Q: The target is an ABM domain-containing protein from Pleosporales: MADSAEHVTLWCILVPCLGKEDNLREALLDLAKTVKEVESECLEYQVIESNRTPDGMPKTSFYLLERWTNESALEKHSKRDWLAIHHNLLSTEQLLVGEESIQPVKIIGGFGARSIVEAANSSN

The starting minibinder is: MPRDESDEEDEAFLLLLEELMSALEEELARSGGGGDPRERALLEFLQRVYRRIKRAFRRRREQ

A: All structures and outcomes here come from a prediction model, so real binding may differ.

Q: What does p.Ser6Gln do in the binder's first helix?

A: It comes out ahead in the prediction. Ser6 has no lasting contact with the target, whereas Gln6 hydrogen-bonds to the target's Gln94 and Thr92 backbone, probably thanks to its longer reach. This mutant becomes the working design.

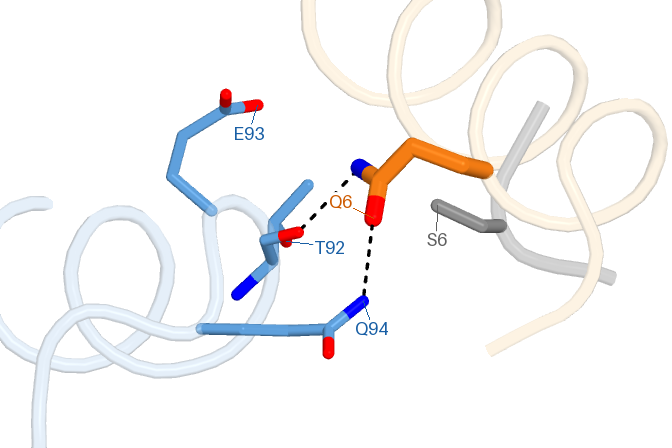
The p.Ser6Gln site beside target Thr92, Glu93 and Gln94, with the old side chain gray, the new one orange and target residues blue. Here and below, any dashes link polar atoms that lie close in one sampled model; the text follows the consensus of the predictions, so the two can differ.

Q: What about p.Phe45Tyr, p.Leu46Glu and p.Ala56Val in the second helix?

A: Together they bring a large predicted loss, with no reliable placement of the binder. In the working design, Phe45 lies against the target's Asp30, Thr34, Trp82 and Ile85, Leu46 also meets Ile85, and Ala56 grazes Glu93. A hydroxyl or charge may suit that largely nonpolar patch poorly, but no mutation can be singled out.

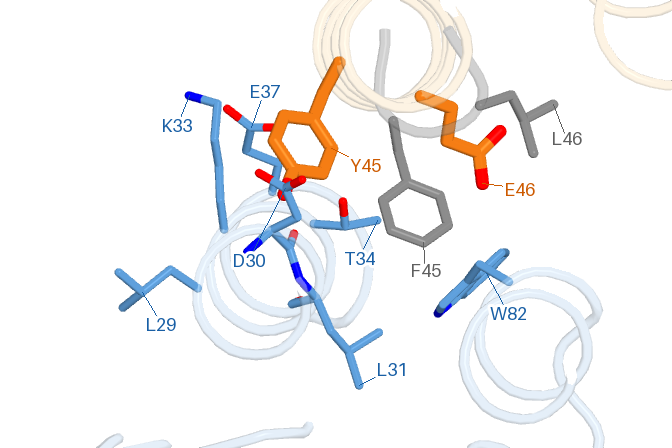
The p.Phe45Tyr and p.Leu46Glu sites, overlaid on the earlier pose, near target Asp30, Thr34 and Trp82.

Q: How does p.Arg52Met fare, also in the second helix?

A: The prediction shows a gain. Arg52 forms salt bridges with the target's Glu26 and Asp30. Met52 gives these up, keeps touching Glu26 and Leu89, and adds Ala27. A flexible nonpolar chain seems to serve this spot better than the charge pairing does. Met52 joins the working design.

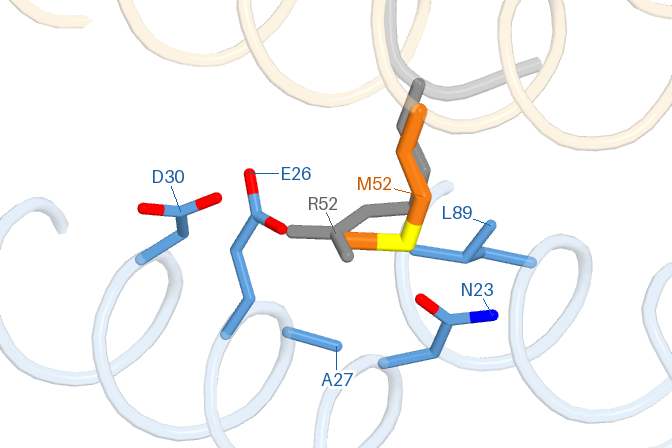
The p.Arg52Met site with target Glu26, Ala27, Asp30 and Leu89.

Q: And p.Ile53Val, next door?

A: The prediction is essentially level. Ile53 rests against the target's Leu89 and Glu93, while valine, a carbon shorter, only brushes them. The closer contact apparently matters little, and the working design keeps Ile53.

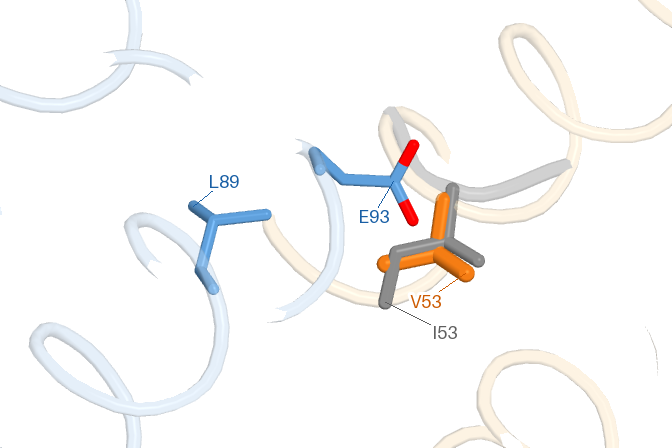
The p.Ile53Val site with target Leu89 and Glu93.

Q: What happens with p.Asp10Leu in the first helix?

A: This mutant falls far behind in the prediction. Asp10 sits near the target's Glu93, a like charge, and Leu10 removes that pairing while only skimming Thr92 and Glu93. Relieving repulsion should ordinarily help, so the contacts do not explain the result. Asp10 stays.

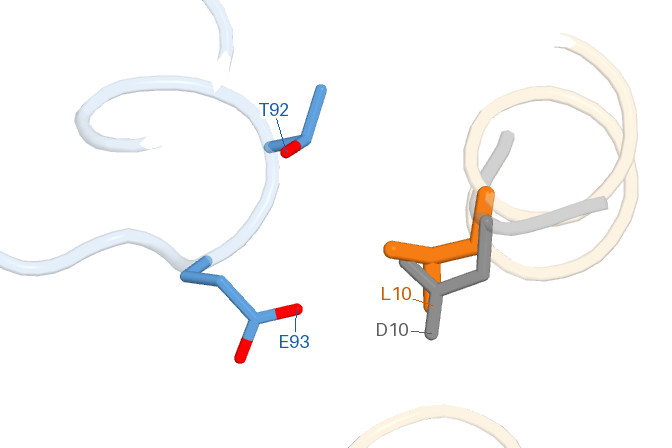
The p.Asp10Leu site with target Thr92 and Glu93.

Q: Suppose p.Leu20Ala, p.Phe45Pro and p.Met52Lys are combined?

A: The predicted loss is large, and the binder's position becomes uncertain. Leu20, in the first helix, only grazes the target's Ile85, but Phe45 and Met52 both lie snugly against the target. Proline removes the ring and tends to break helices, while lysine puts a charge back at position 52. Any of the three could contribute.

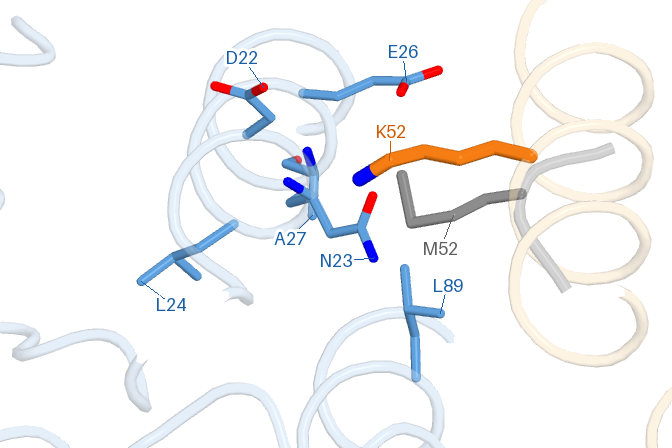
The p.Met52Lys site, overlaid on the earlier pose, near target Glu26, Ala27 and Leu89.

Q: What about p.Leu16Glu, p.Phe45Leu and p.Met52Tyr?

A: They come out far behind in the prediction, again without a dependable binding arrangement. Glutamate adds charge where the binder's Leu16 lightly meets the target's Ile85. Leucine may fill the space beside target Trp82 less well than Phe45, and tyrosine may be too bulky beside target Ala27. These effects cannot be separated.

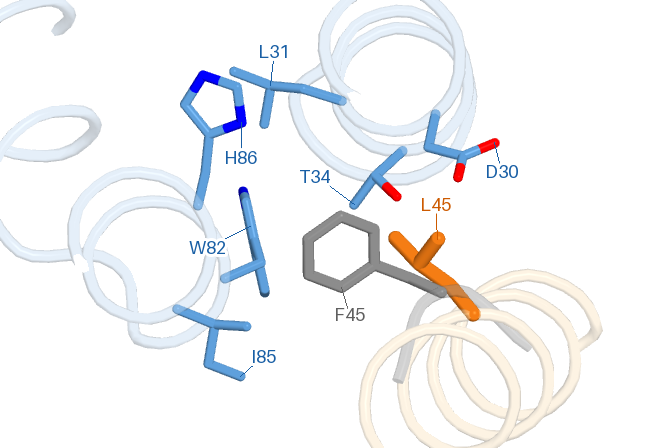
The p.Phe45Leu site near target Asp30, Thr34, Trp82 and Ile85.

Q: How do p.Gln6Thr, p.Asp10Asn and p.Leu20Ile do, all in the first helix?

A: A large predicted loss follows. The shorter Thr6 lacks glutamine's hydrogen bonds to the target's Thr92 and Gln94, Asn10 only skims Thr92 and Glu93, and Ile20 stays as marginal to Ile85 as leucine is. Elsewhere, binder Leu17 leaves target Ile85 and binder Leu42 leaves target Val38. The lost hydrogen bonds are plausibly part of the cost.

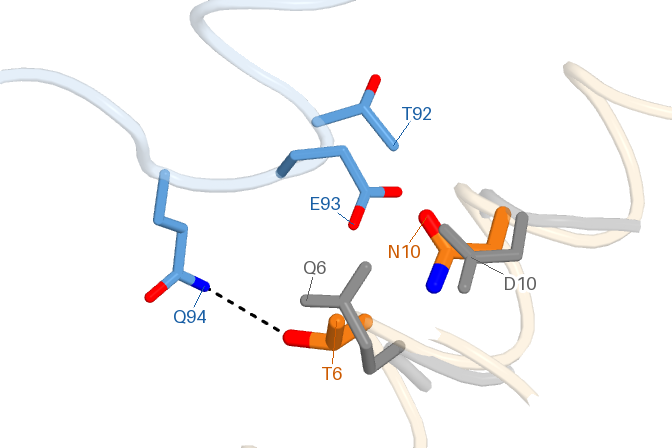
The p.Gln6Thr and p.Asp10Asn sites with target Thr92, Glu93 and Gln94.

Q: And p.Glu9Lys, p.Asp10Glu and p.Leu17His in that same helix?

A: The prediction puts them well behind and cannot place the binder with confidence. Lysine reverses the charge where Glu9 brushes the target's Thr92, and Glu10 keeps an acid at the position near Glu93. Histidine is more polar than Leu17, which leans on the target's Ile85. That may weaken a hydrophobic contact, though the cause is unresolved.

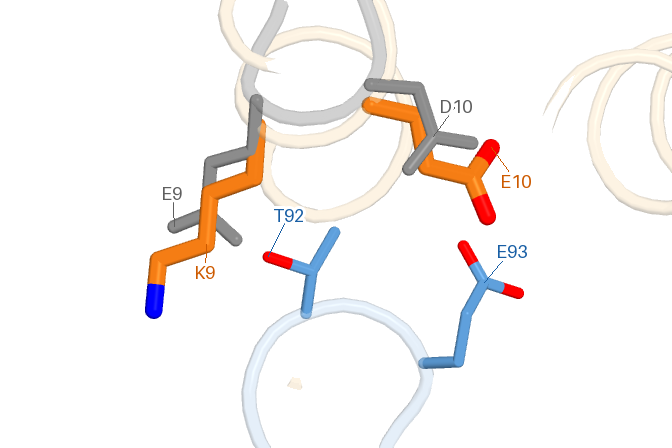
The p.Asp10Glu and p.Glu9Lys sites with target Thr92 and Glu93.

Q: What does p.Ile53Glu do?

A: It causes a large predicted loss. Isoleucine's contacts with the target's Leu89 and Glu93 give way to a negative charge close to Glu93. Since valine is tolerated here, repulsion and lost nonpolar character are likelier causes than a change in size.

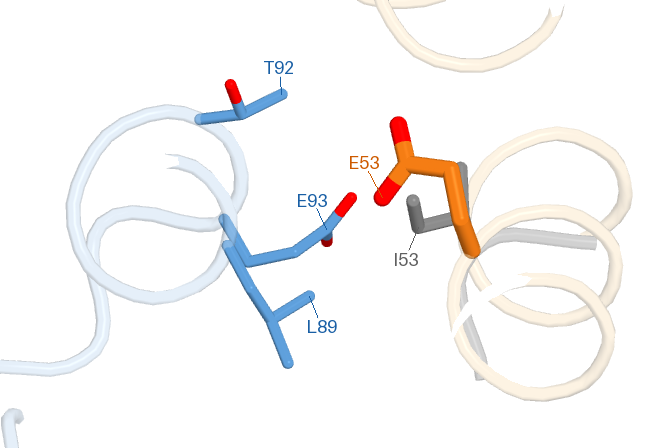
The p.Ile53Glu site with target Leu89, Thr92 and Glu93.

Q: What comes of p.Glu9Leu, p.Leu46Pro and p.Ala56Trp?

A: This mutant lands far behind in the prediction, with no trustworthy docking. Glu9 and Ala56 sit at the fringe, by the target's Thr92 and Glu93 respectively, while Leu46 presses on Ile85. Proline could disrupt the second helix and tryptophan could crowd the edge, but neither is tested alone.

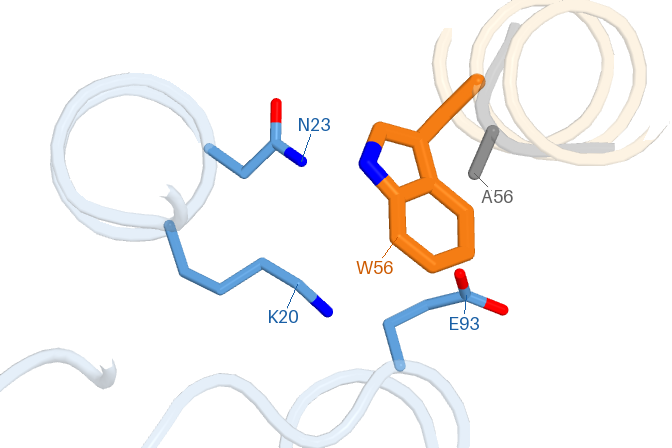
The p.Ala56Trp site, overlaid on the earlier pose, with target Lys20, Asn23 and Glu93.

Q: How about p.Phe13Tyr in the first helix?

A: The result is a large predicted loss. Phe13 nestles among the target's Ile85, Asn88, Leu89 and Thr92. Tyr13 keeps Asn88 and hydrogen-bonds to the Ile85 backbone, but the other packing disappears, as does binder Leu17's contact with Ile85. Accommodating the hydroxyl seems to displace the ring, costing more than the bond returns.

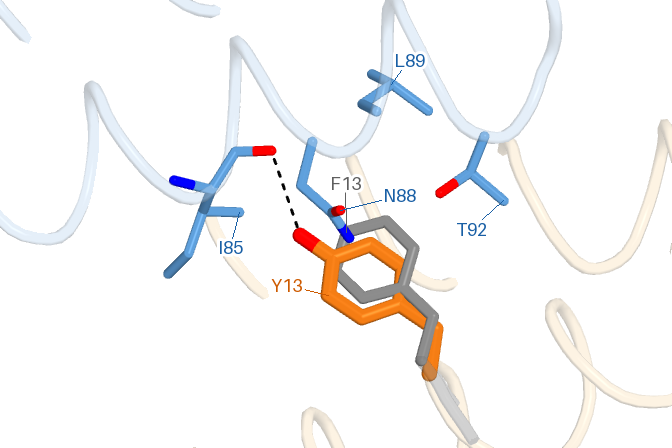
The p.Phe13Tyr site with target Ile85, Asn88, Leu89 and Thr92.

Q: And p.Asp10Asn by itself?

A: It comes out behind in the prediction, though less severely than leucine. Asn10 drops the like charge near the target's Glu93 and settles against Thr92. Both changes look helpful, so the preference for aspartate remains unexplained.

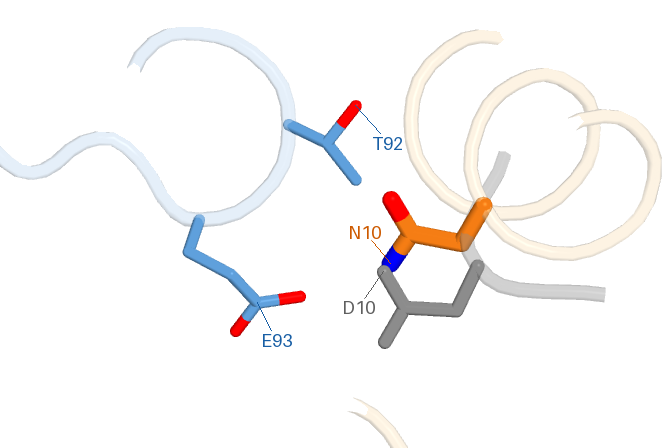
The p.Asp10Asn site with target Thr92 and Glu93.

Q: What about p.Asp10Tyr, p.Arg38Ile and p.Leu46Gly?

A: The combination gives a predicted loss. Tyr10 meets the target's Thr92, Ile38 in the second helix trades arginine's contact with target Val38 for Trp82, and Gly46 loses Ile85. Binder Ala41 shifts from target Glu37 to Val38, Leu42 from Val38 to Asp81, and Phe45 gains Leu31, while Gln6 loses its bond to the Thr92 backbone. Glycine may also loosen the helix, but the blame cannot be apportioned.

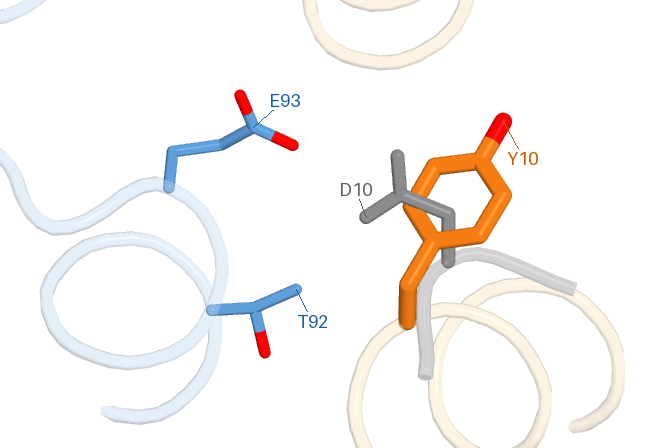
The p.Asp10Tyr site with target Thr92 and Glu93.

Q: What does p.Phe45Gln do?

A: The prediction drops it far behind, leaving no reliable complex. Glutamine is polar and lacks the ring that spans the target's Asp30, Thr34, Trp82 and Ile85. As this mutation acts alone, it suggests that Phe45 is an anchor, which fits the earlier combinations that replace it.

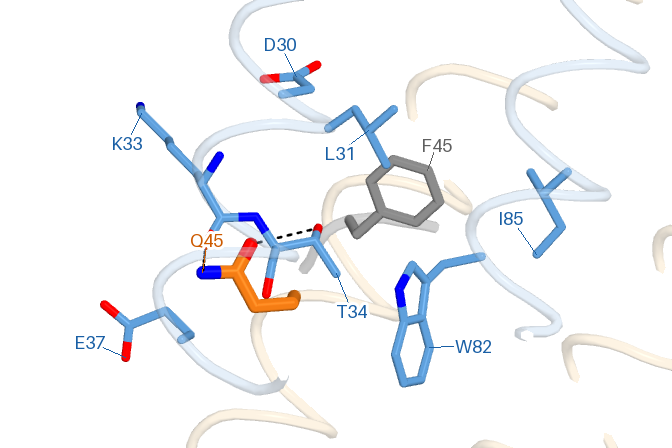
The p.Phe45Gln site near target Asp30, Thr34, Trp82 and Ile85.

Q: How do p.Glu11Leu, p.Arg38Glu and p.Ile53Val fare together?

A: They come out ahead in the prediction and enter the working design. Position 11, in the first helix, makes no lasting target contact either way. Glu38 keeps arginine's contact with the target's Val38 and adds a salt bridge to Arg80, while Val53 holds Glu93 but loses Leu89. Binder Ala41, Leu42 and Phe45 shift as in the mutant carrying Ile38, and Phe13 loses target Ile85. Valine alone is neutral, so the salt bridge is a plausible source of the gain, though it is not isolated.

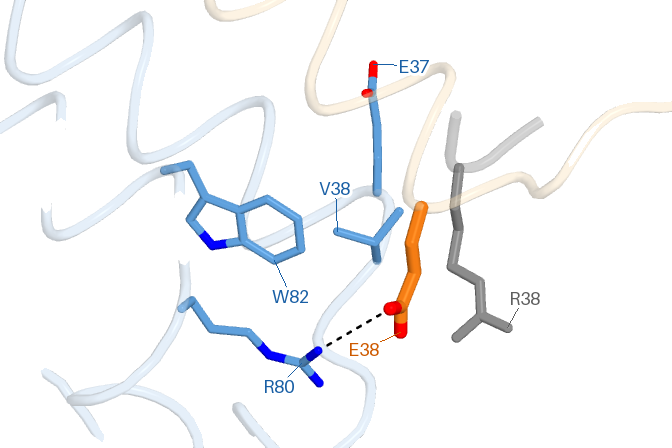
The p.Arg38Glu site with target Glu37, Val38, Arg80 and Trp82.

Q: Which design is best overall?

A: The one carrying p.Ser6Gln, p.Glu11Leu, p.Arg38Glu, p.Arg52Met and p.Ile53Val comes out far ahead of the start in the prediction, with a confidently modelled interface. Its sequence is: MPRDEQDEEDLAFLLLLEELMSALEEELARSGGGGDPEERALLEFLQRVYRMVKRAFRRRREQ

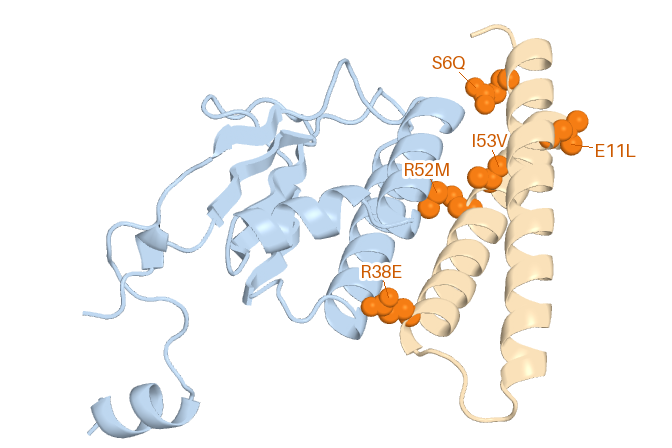
The whole final complex, with the target pale blue, the binder pale orange and side chains that differ from the start as orange spheres.

Q: What does this target want from a binder?

A: The predictions favor a nonpolar center framed by polar contacts. Phenylalanine is preferred at binder position 13, against the target's Asn88, Leu89 and Thr92, and at 45, against Leu31, Trp82, Ile85 and their neighbors. Binder Leu17, Leu46 and Val49 also cover target Ile85. Position 52 favors methionine over arginine, and 53 accepts isoleucine or valine.

Around the rim, the predictions favor glutamine at binder position 6, reaching the target's Thr92 and Gln94, and possibly glutamate at 38, facing Arg80. Binder Arg48, Arg55 and Arg60 pair with target Asp30, Glu26 and Glu93 respectively, though none is tested by mutation. Aspartate is preferred at 10 despite the nearby like charge.

The predictions argue against tyrosine at 13, glutamine at 45 and an acid at 53. Proline or glycine within the second helix also looks risky, although that evidence comes only from combined mutations.